Mutating a nanobody against a tail fiber protein

The starting design is a nanobody (VHH) of 123 residues, and it has no well-defined seat on its target, a tail fiber protein. None of the binders described here has been made or assayed, so all structures and effects on binding are predictions.

Target sequence: MAEYGISTWDANGKYNNYGIKPSVVVGMFSLSTGQVSGSYTFNVPSGYKLSYAISLDEGSSAGDRRKITISGNKITISNAGSSIGADIWPTTKCDVVVFLETA

Starting nanobody: DVQLVESGGGLVQPGGSLRLSCAASGFTFSDYYMGWFRQAPGKEREFIGAISRSGRIAFYAVSEWGRFTISRDNSKNTLYLQMNSLRPEDTAVYYCAATTSPGLLSEEYYDYWGQGTLVTVSS

Predicted complex (target, then binder):
């Protein structure tokens, strides 16, 4: 599998790589404004686990927040209402990069 | 009517730097993922990296990570590739490409391509 370096920047264009090391990117998907459902499945080899990176602040959000949950080889988007917490995001239009980490 | 036009290529000495630009027209630039590819003489075209629509997430082939930086300015419809610490092995024609597809790591998913700009790294 090919590995890729990942770089991230905040809404103001400042580099904010959260310590992401070279990783095997297995996919990317988009979420629409207001989207609070979705299921995305990936190939996950033994000894690895899924992780994701998300682009933030791509315009307006709409209503409820969304939660991104990883379970095995699947990433699920669910409605988080007004909750705040880890893996809970405003429902902005965004891109999600999915990659592997060693388990 | 879609156009991608690369510029900024040229001759540079090993260890030098170049900044490539890709000017886009004929489509809504901010709706597209953008990628950079290169093709060295006698070799297949290879993926260098790609950047999300907002410009806030970029991916690089591991060998280029740290040396190359992809950025974009959606207000100017322009994609950039900053190349540092250039080596003779970086000699190639560099292409920008655009897609709406989330499968952006493979050239088969890119809808639009520029004609390329030549980078030569030689003493």
């Amino acid at each position: 599998m090919a590995e890729y370096g990942i770089s991230t920047w905040d809404a103001n264009g400042k580099y904010n790589n959260y310590g992401i090391k070279p990783s095997v990117v297995v996919g990317m998907f988009s979420l629409s404004t207001g989207q609070v459902s979705g299921s995305y499945t990936f190939n996950v080899p033994s000894g690895y686990k899924l992780s994701y990176a998300i682009s933030l602040d791509e315009g307006s959000s709409a209503g409820d927040r969304r939660k991104i949950t990883i379970s095995g080889n699947k990433i699920t988007i669910s409605n988080a209402g007004s909750s705040i917490g880890a893996d809970i995001w405003p429902t902005t239009k965004c891109d999600v990069v999915v990659f592997l980490e060693t388990a | 009517d879609v156009q991608l036009v690369e510029s900024g290529g040229g001759l540079v000495q090993p260890g030098g730097s170049l900044r490539l630009s890709c000017a886009a027209s004929g489509f809504t630039f901010s709706d597209y993922y953008m990628g950079w590819f290169r093709q060295a003489p006698g070799k297949e075209r290879e993926f260098i990296g790609a950047i999300s629509r907002s410009g806030r997430i970029a991916f690089y082939a591991v060998s280029e990570w740290g040396r190359f930086t992809i950025s974009r300015d959606n207000s100017k419809n322009t994609l950039y590739l900053q190349m540092n610490s250039l080596r003779p092995e970086d000699t190639a024609v560099y292409y920008c490409a655009a897609t709406t597809s989330p499968g952006l790591l493979s050239e088969e998913y890119y809808d639009y391509w520029g004609q390329g700009t030549l980078v030569t790294v030689s003493s």

Residues are numbered sequentially along each chain, without an antibody numbering scheme. Each trial mutates the template, meaning the best nanobody so far, and is judged against it.

Trial 1 puts Y33L in CDR1 and T100S, L104G and L105I in CDR3. Computed binding goes down. The set removes an aromatic ring from one loop and a leucine side chain from the other, but neither version has a reliable placement, so contacts cannot explain the result.

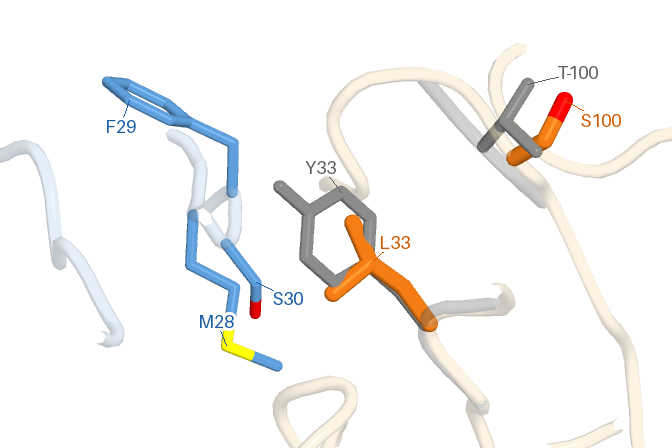
Y33L and T100S near target Met28, Phe29 and Ser30, with the old binder laid onto the new pose, old side chains in gray, new ones in orange and target residues in blue. Each close-up shows one of several predicted models, with close polar atoms joined by dashes; the text goes by what most predictions agree on, which may be fewer bonds.

Trial 2 makes R56I and A58Y in CDR2, giving a poorer predicted binder. A positive charge gives way to a branched hydrocarbon, and a methyl group to a large ring. The nanobody's position remains uncertain, and the two effects cannot be separated.

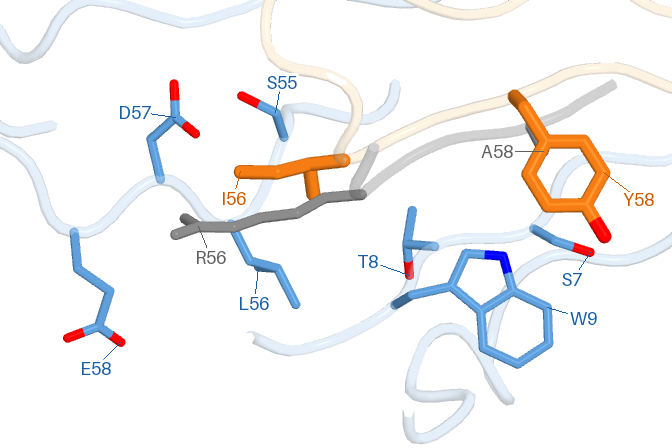
R56I and A58Y with target Ser7, Trp9, Ser55 and Asp57.

Trial 3 combines S54H, G55Y and A58P in CDR2 with L105W in CDR3, and is inferior by the score. Three aromatic side chains add bulk, while proline restricts the backbone and removes its NH. No dependable interface emerges to show which change matters.

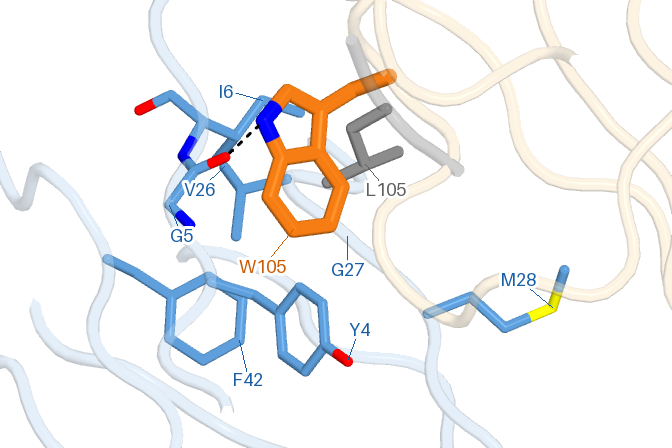
L105W near target Tyr4, Val26 and Met28, with the old binder laid onto the new pose.

Trial 4 brings S54G and A58T to CDR2, and L105I and S106L to CDR3. The variant is predicted to bind more weakly. Two serine hydroxyls are lost and position 58 gains a branch, again without a settled binding mode. The starting design is still the template.

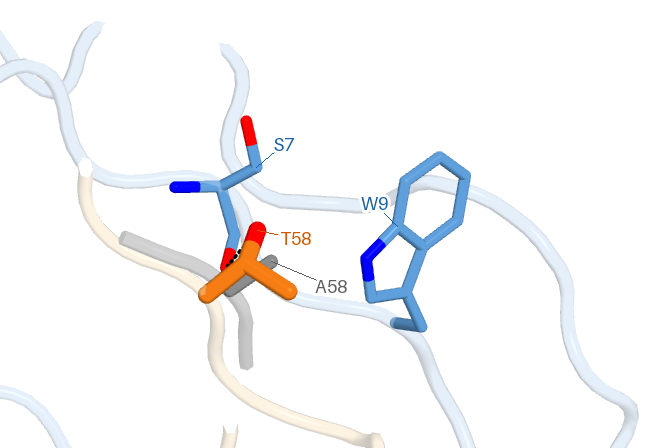
A58T beside target Ser7 and Trp9.

Trial 5 pairs S54H with L105I, and computed binding goes up sharply. The nanobody now takes a definite position. In CDR2, His54 lies against target Lys93, Cys94 and Asp95, hydrogen-bonds to the backbone of target Leu31, and uses its own backbone to bond with that same Asp95. In CDR3, Ile105 rests against target Tyr4.

Histidine offers both a flat surface and polar nitrogens, which plausibly suits a patch of exposed backbone and charged side chains. Still, each mutation has already appeared in a losing combination, and neither is tested alone. Both are carried forward in the new template.

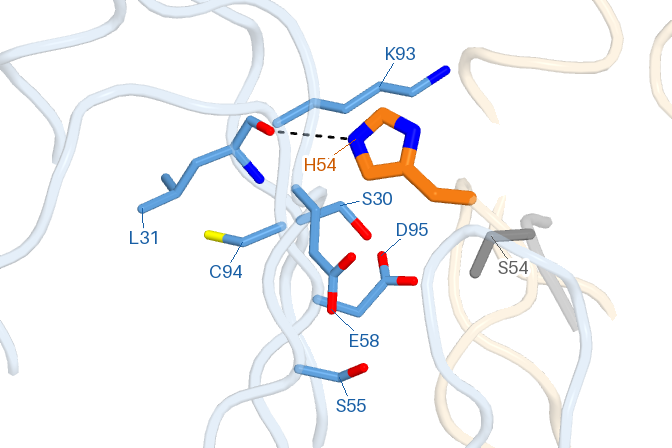
S54H among target Leu31, Lys93, Cys94 and Asp95.

Trial 6 changes CDR2 with R56K and I57W, producing a much poorer predicted binder. In the template, Arg56 forms a salt bridge with target Asp57, hydrogen-bonds to the backbone of target Lys93, and pairs backbone to backbone with target Trp9. Binder Ile57 nestles among target Thr8, Met28, Ser55, Asp95, Val96 and Val97. The variant loses its defined placement. Lysine preserves the charge, so a reasonable suspicion is that tryptophan is too large for the space isoleucine fills.

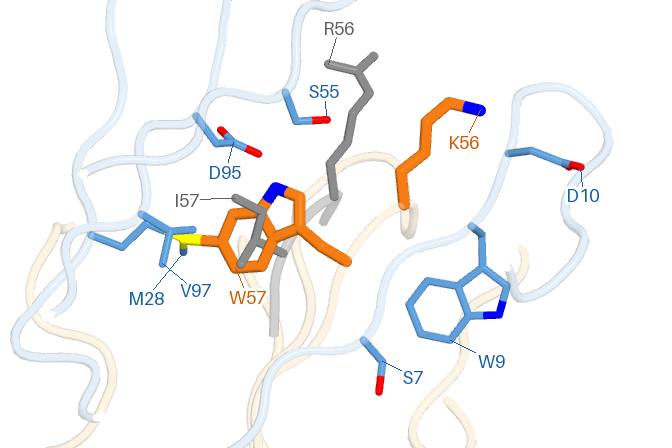
R56K and I57W with target Trp9, Met28, Asp95 and Val97.

Trial 7 introduces S52R and R56G, both in CDR2. The result is far inferior by the score. Binder Ser52 sits against target Met28 and Asp95 and hydrogen-bonds to the aspartate, whereas the variant cannot be placed reliably. Arginine might seem a natural partner for that acid, but it may not fit where serine does. Glycine at 56 also removes the side chain that makes the salt bridge.

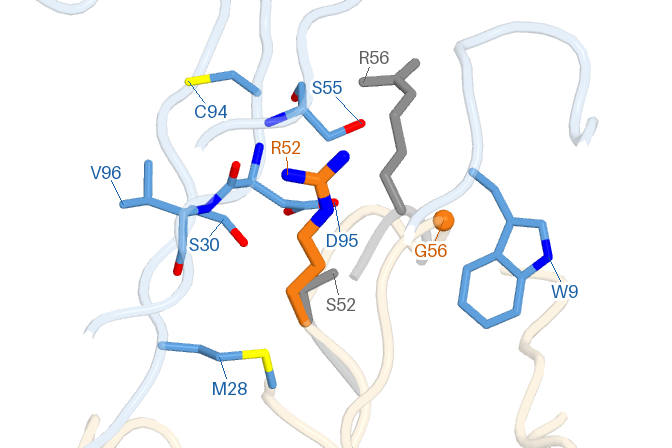
S52R and R56G near target Trp9, Met28 and Asp95, with the variant laid onto the earlier design's pose.

Trial 8 spans all three loops with Y33N, H54S, G103K and L104T. Computed binding is essentially unchanged. Binder Tyr33 contacts target Met28 and Phe29 and bonds to the backbone of target Ser30, while Asn33 keeps only the methionine contact. Binder Ser54 hydrogen-bonds to target Asp95 but gives up histidine's packing.

In CDR3, Lys103 only grazes the target, as glycine does, and Thr104 takes over leucine's contact with target Met28. Binder Ile105 gains contacts with target Val25 and Val26, while CDR2 loses some others. A level result can conceal gains and losses that cancel. The template stays as it is.

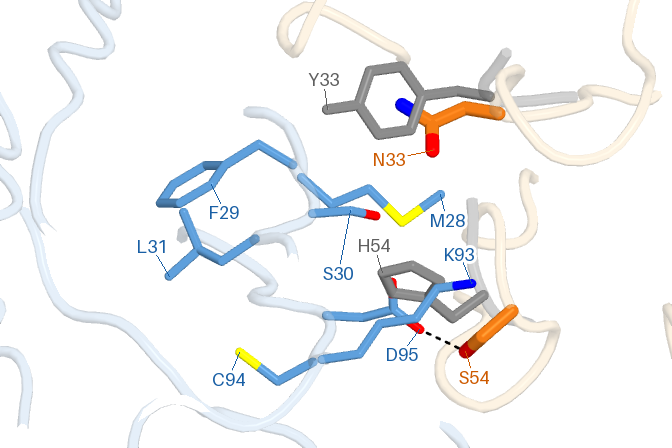
H54S and Y33N with target Met28, Phe29, Ser30 and Asp95.

Trial 9 makes G55E, R56S, A58V and I105V, and the variant is predicted to bind much more weakly. The template's Gly55 bonds through its backbone to target Asp95, and its Ala58 pairs with the backbone of target Ser7 while touching target Trp9. No trustworthy arrangement remains after the mutations. Adding an acid and removing arginine near target Asp57 and Asp95 probably spoils the charge match, although the two valines may contribute.

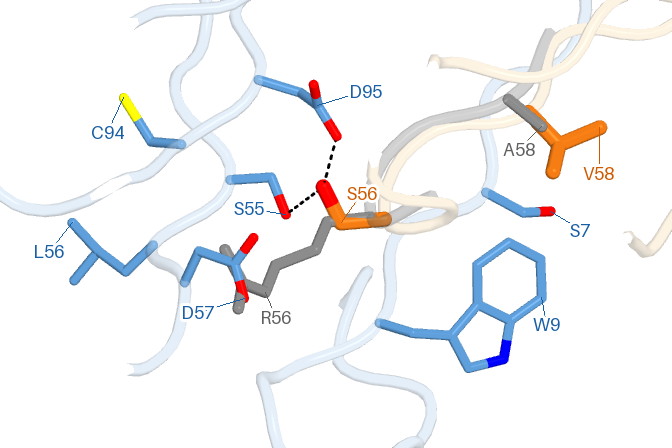
R56S and A58V with target Ser7, Trp9, Asp57 and Asp95.

With G55N and I57Q in trial 10, computed binding falls steeply. The docking becomes uncertain, so only the old contacts offer clues. Glutamine brings a polar amide to where binder Ile57 meets the target's methionine and valines, and asparagine may constrain the loop where binder Gly55 approaches target Asp95.

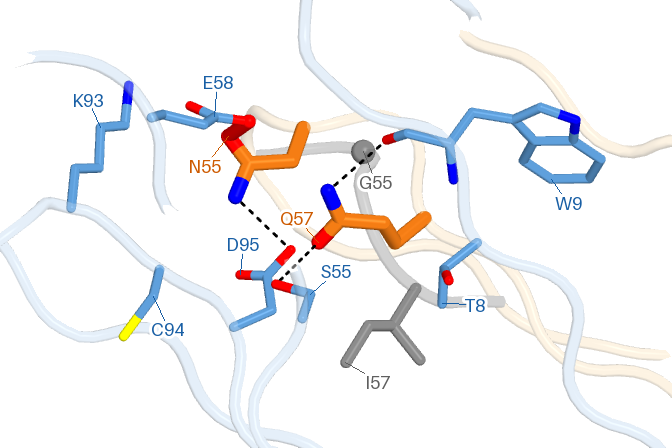
G55N and I57Q with target Thr8, Ser55 and Asp95.

Trial 11 combines I57L and A58Y with G103Y and I105W. It is a far poorer predicted binder, with no clear position on the target. Large rings replace the binder's alanine beside target Trp9, its glycine near target Val26 and Gly27, and its isoleucine on target Tyr4. Crowding is a plausible cause, and with so much changed, leucine at 57 cannot be judged separately.

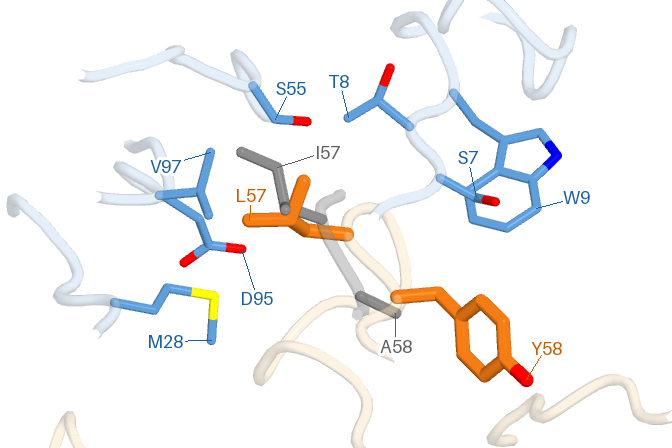
I57L and A58Y with target Ser7, Trp9, Met28 and Val97.

Trial 12 carries H54S, G55W, R56K and P102F, and is inferior by the score. The interface stays defined. Binder Lys56 keeps the salt bridge to target Asp57 and the backbone pairing with target Trp9, but loses arginine's bonds to target Lys93 and Asp95. Binder Ser54 bonds to that Asp95 without histidine's packing or its link to target Leu31, and binder Trp55 trades glycine's backbone bond for contact with target Gly13.

In CDR3, Phe102 retains proline's backbone bond to target Met28 and adds contacts with target Phe29, Tyr40 and Phe42. The added aromatic packing apparently does not repay the losses in CDR2. Since lysine at 56 can coexist with a defined pose, tryptophan looks more suspect in trial 6.

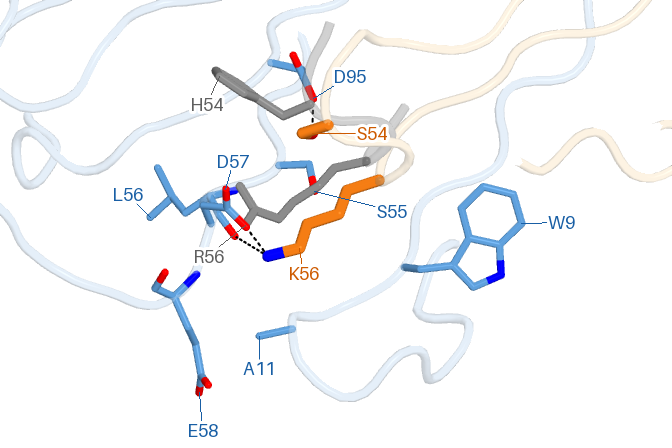
R56K and H54S with target Trp9, Ala11, Asp57 and Asp95.

Trial 13 tries S52E and R56Y. Computed binding drops a long way, and the nanobody's placement is no longer dependable. Glutamate puts a negative charge where binder Ser52 bonds to target Asp95, and tyrosine cannot replace the salt bridge to target Asp57. Both changes seem ill suited to this acidic patch.

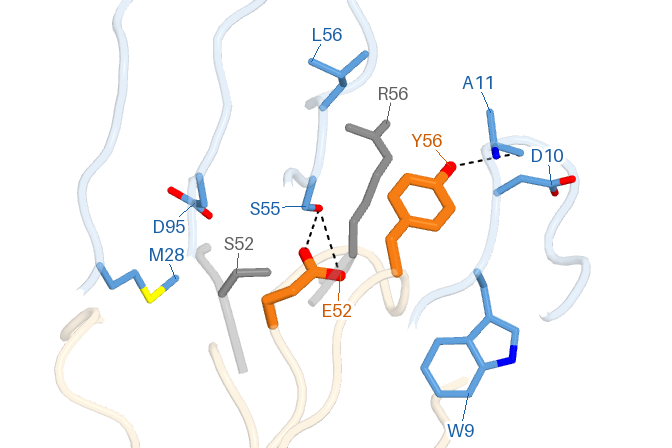
S52E and R56Y with target Trp9, Met28 and Asp95.

Trial 14, S52F with H54A, is predicted to bind far more weakly. Neither new side chain can make the hydrogen bonds that the template's Ser52 and His54 offer to target Asp95 and Leu31, and no firm pose survives. Arginine, glutamate and phenylalanine at 52 differ in chemistry but all exceed serine in size, which suggests limited room, though each comes with another mutation.

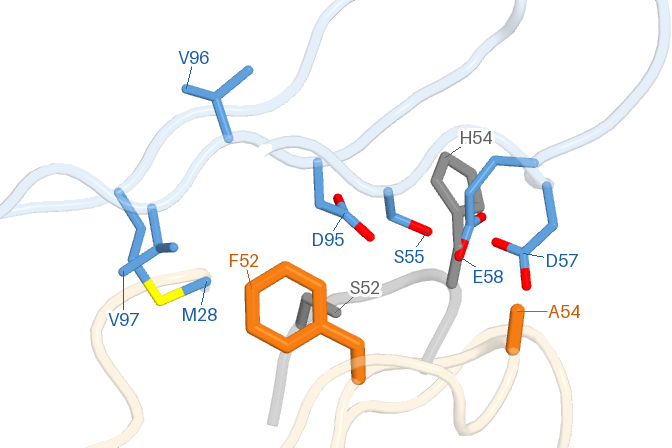
S52F and H54A with target Met28, Asp95 and Val97.

Trial 15 makes A50G and I57W in CDR2, and is greatly inferior by the score. The binding mode again becomes unclear. Binder Ala50 only brushes target Met28, so little direct contact is at stake there, though glycine could loosen the fold. A second large loss with tryptophan at 57 supports the inference that this site needs a compact side chain.

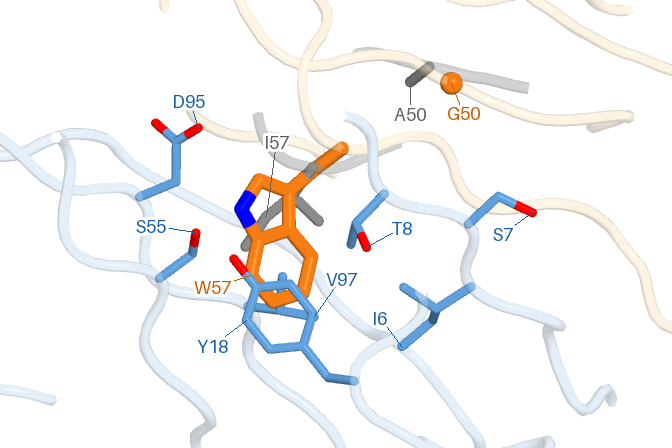
A50G and I57W with target Thr8, Ser55, Asp95 and Val97.

Trial 16 reworks CDR2 with S52L, H54Y, I57Y and A58L, giving a much poorer predicted binder. All four positions touch the target in the template, and all four grow. The variant has no reliable fit, consistent with overfilling the region around target Asp95 and losing serine's hydrogen bond to it.

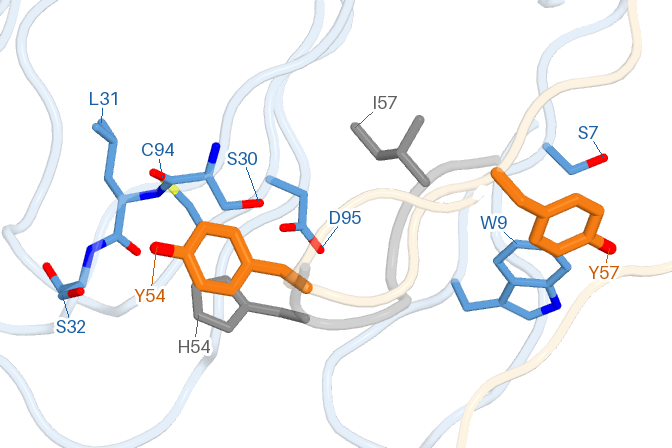
H54Y and I57Y near target Trp9, Leu31 and Asp95, with the variant laid onto the earlier design's pose.

Trial 17 makes Y33N and L104T, and the variant is predicted to bind much more tightly. Binder Asn33 gives up tyrosine's contacts with target residues 28 to 30 and instead hydrogen-bonds to the backbone of target Met28. Binder Thr104 only skims target Gly27 and Met28, where leucine leans on the methionine. Binder Arg53 also loses its bond to the backbone of target Ser30.

The contacts alone hardly explain so large a gain, but smaller polar side chains may let the loops settle more comfortably along this target strand. Trial 8 contains the same pair plus H54S and G103K, so those two additions together appear to cancel the benefit. Y33N and L104T join the template.

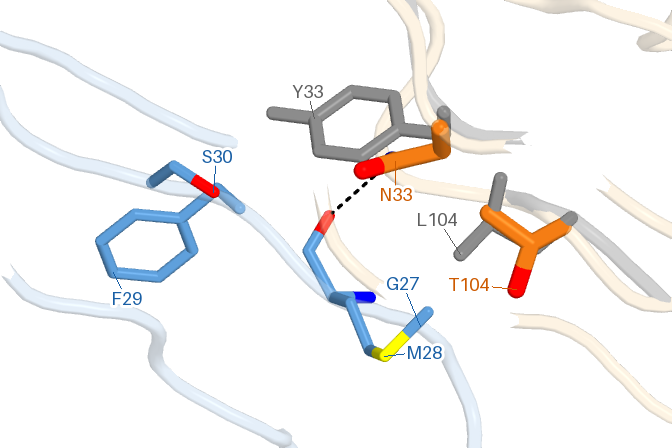
Y33N and L104T along target Gly27, Met28, Phe29 and Ser30.

Trial 18 applies H54S, T104L, I105P and S106K. Computed binding goes down heavily. Binder Ser54 bonds to target Asp95 but lacks histidine's wider contacts. In CDR3, Pro105 still meets target Tyr4, while neither Leu104 nor Lys106 engages the target consistently. The hydrogen bonds from binder Asn33 to target Met28 and from binder Gly55 to target Asp95 also disappear, showing how mutations can disturb unchanged residues. Losing histidine probably contributes, but it is not isolated here.

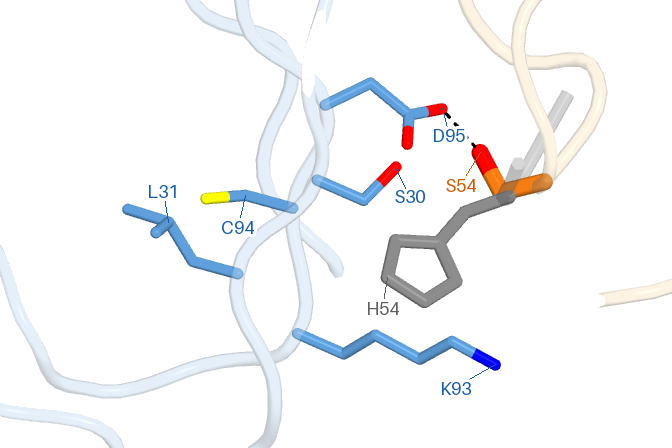
H54S with target Leu31, Lys93, Cys94 and Asp95.

Trial 19 alters CDR3 with T100A, G103R, S106L and D111T, yielding a better predicted binder. Where binder Gly103 merely grazes target Val26, Arg103 hydrogen-bonds to the backbone of target Thr41 and lies against target Phe42. Binder Leu106 lightly touches target Asn43, and the unchanged binder Thr104 now rests on target Met28. Binder positions 100 and 111 make no lasting contact before or after. Arginine's long reach and polar tip offer the most visible explanation, but the gain belongs to the set, and all four mutations are kept.

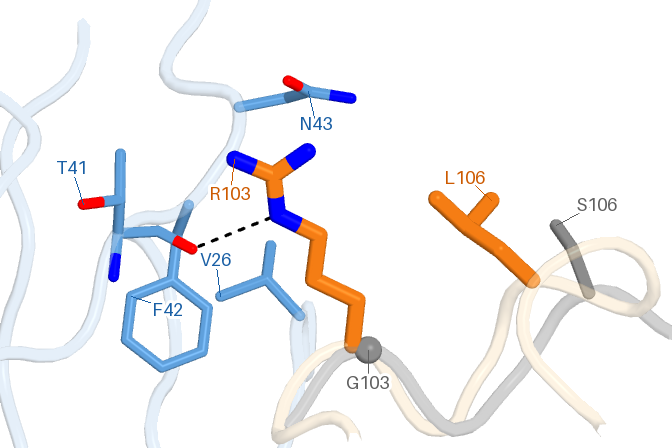
G103R and S106L with target Val26, Thr41, Phe42 and Asn43.

This last template is the best design overall. It carries Y33N, S54H, T100A, G103R, L104T, L105I, S106L and D111T, has a confidently modelled interface, and is predicted to bind far more tightly than the starting nanobody.

Final nanobody: DVQLVESGGGLVQPGGSLRLSCAASGFTFSDYNMGWFRQAPGKEREFIGAISRHGRIAFYAVSEWGRFTISRDNSKNTLYLQMNSLRPEDTAVYYCAATASPRTILEEYYTYWGQGTLVTVSS

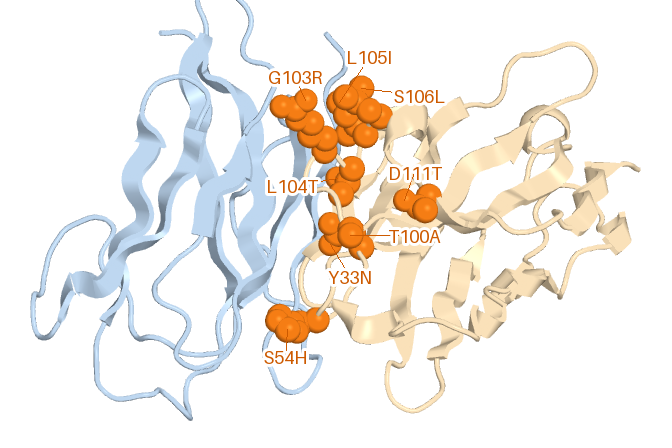
The whole final complex, with the target in pale blue, the binder in pale orange and the side chains that differ from the start as orange spheres.

The predictions favor a binder whose CDR2 fits closely around target Asp95. That means a small hydrogen-bonding serine at 52, histidine at 54, glycine at 55, and a positive side chain at 56 to meet target Asp57, with arginine retained despite the nearby like charge of target Lys93. Binder position 57 suits a compact hydrophobic isoleucine, and 58 a small alanine. Backbone pairing extends the interface, joining binder Arg56, Ala58 and Tyr60 to target Trp9, Ser7 and Gly5. Binder Phe59 and the framework residues Phe47, Val62 and Trp65 cover the target's N-terminal stretch, although no trial varies them.

Around target Met28, the predictions favor modest polar side chains, asparagine at binder position 33 together with threonine at 104, alongside the backbone bond from binder Pro102. The favored CDR3 also reaches target Thr41 and Phe42 with Arg103, and target Tyr4 with Ile105. The changes to avoid are added bulk at binder positions 52, 57 and 58, a polar side chain at 57, acids near target Asp95, and loss of the positive charge at 56. Because every trial changes several residues, each of these single-position preferences remains an inference.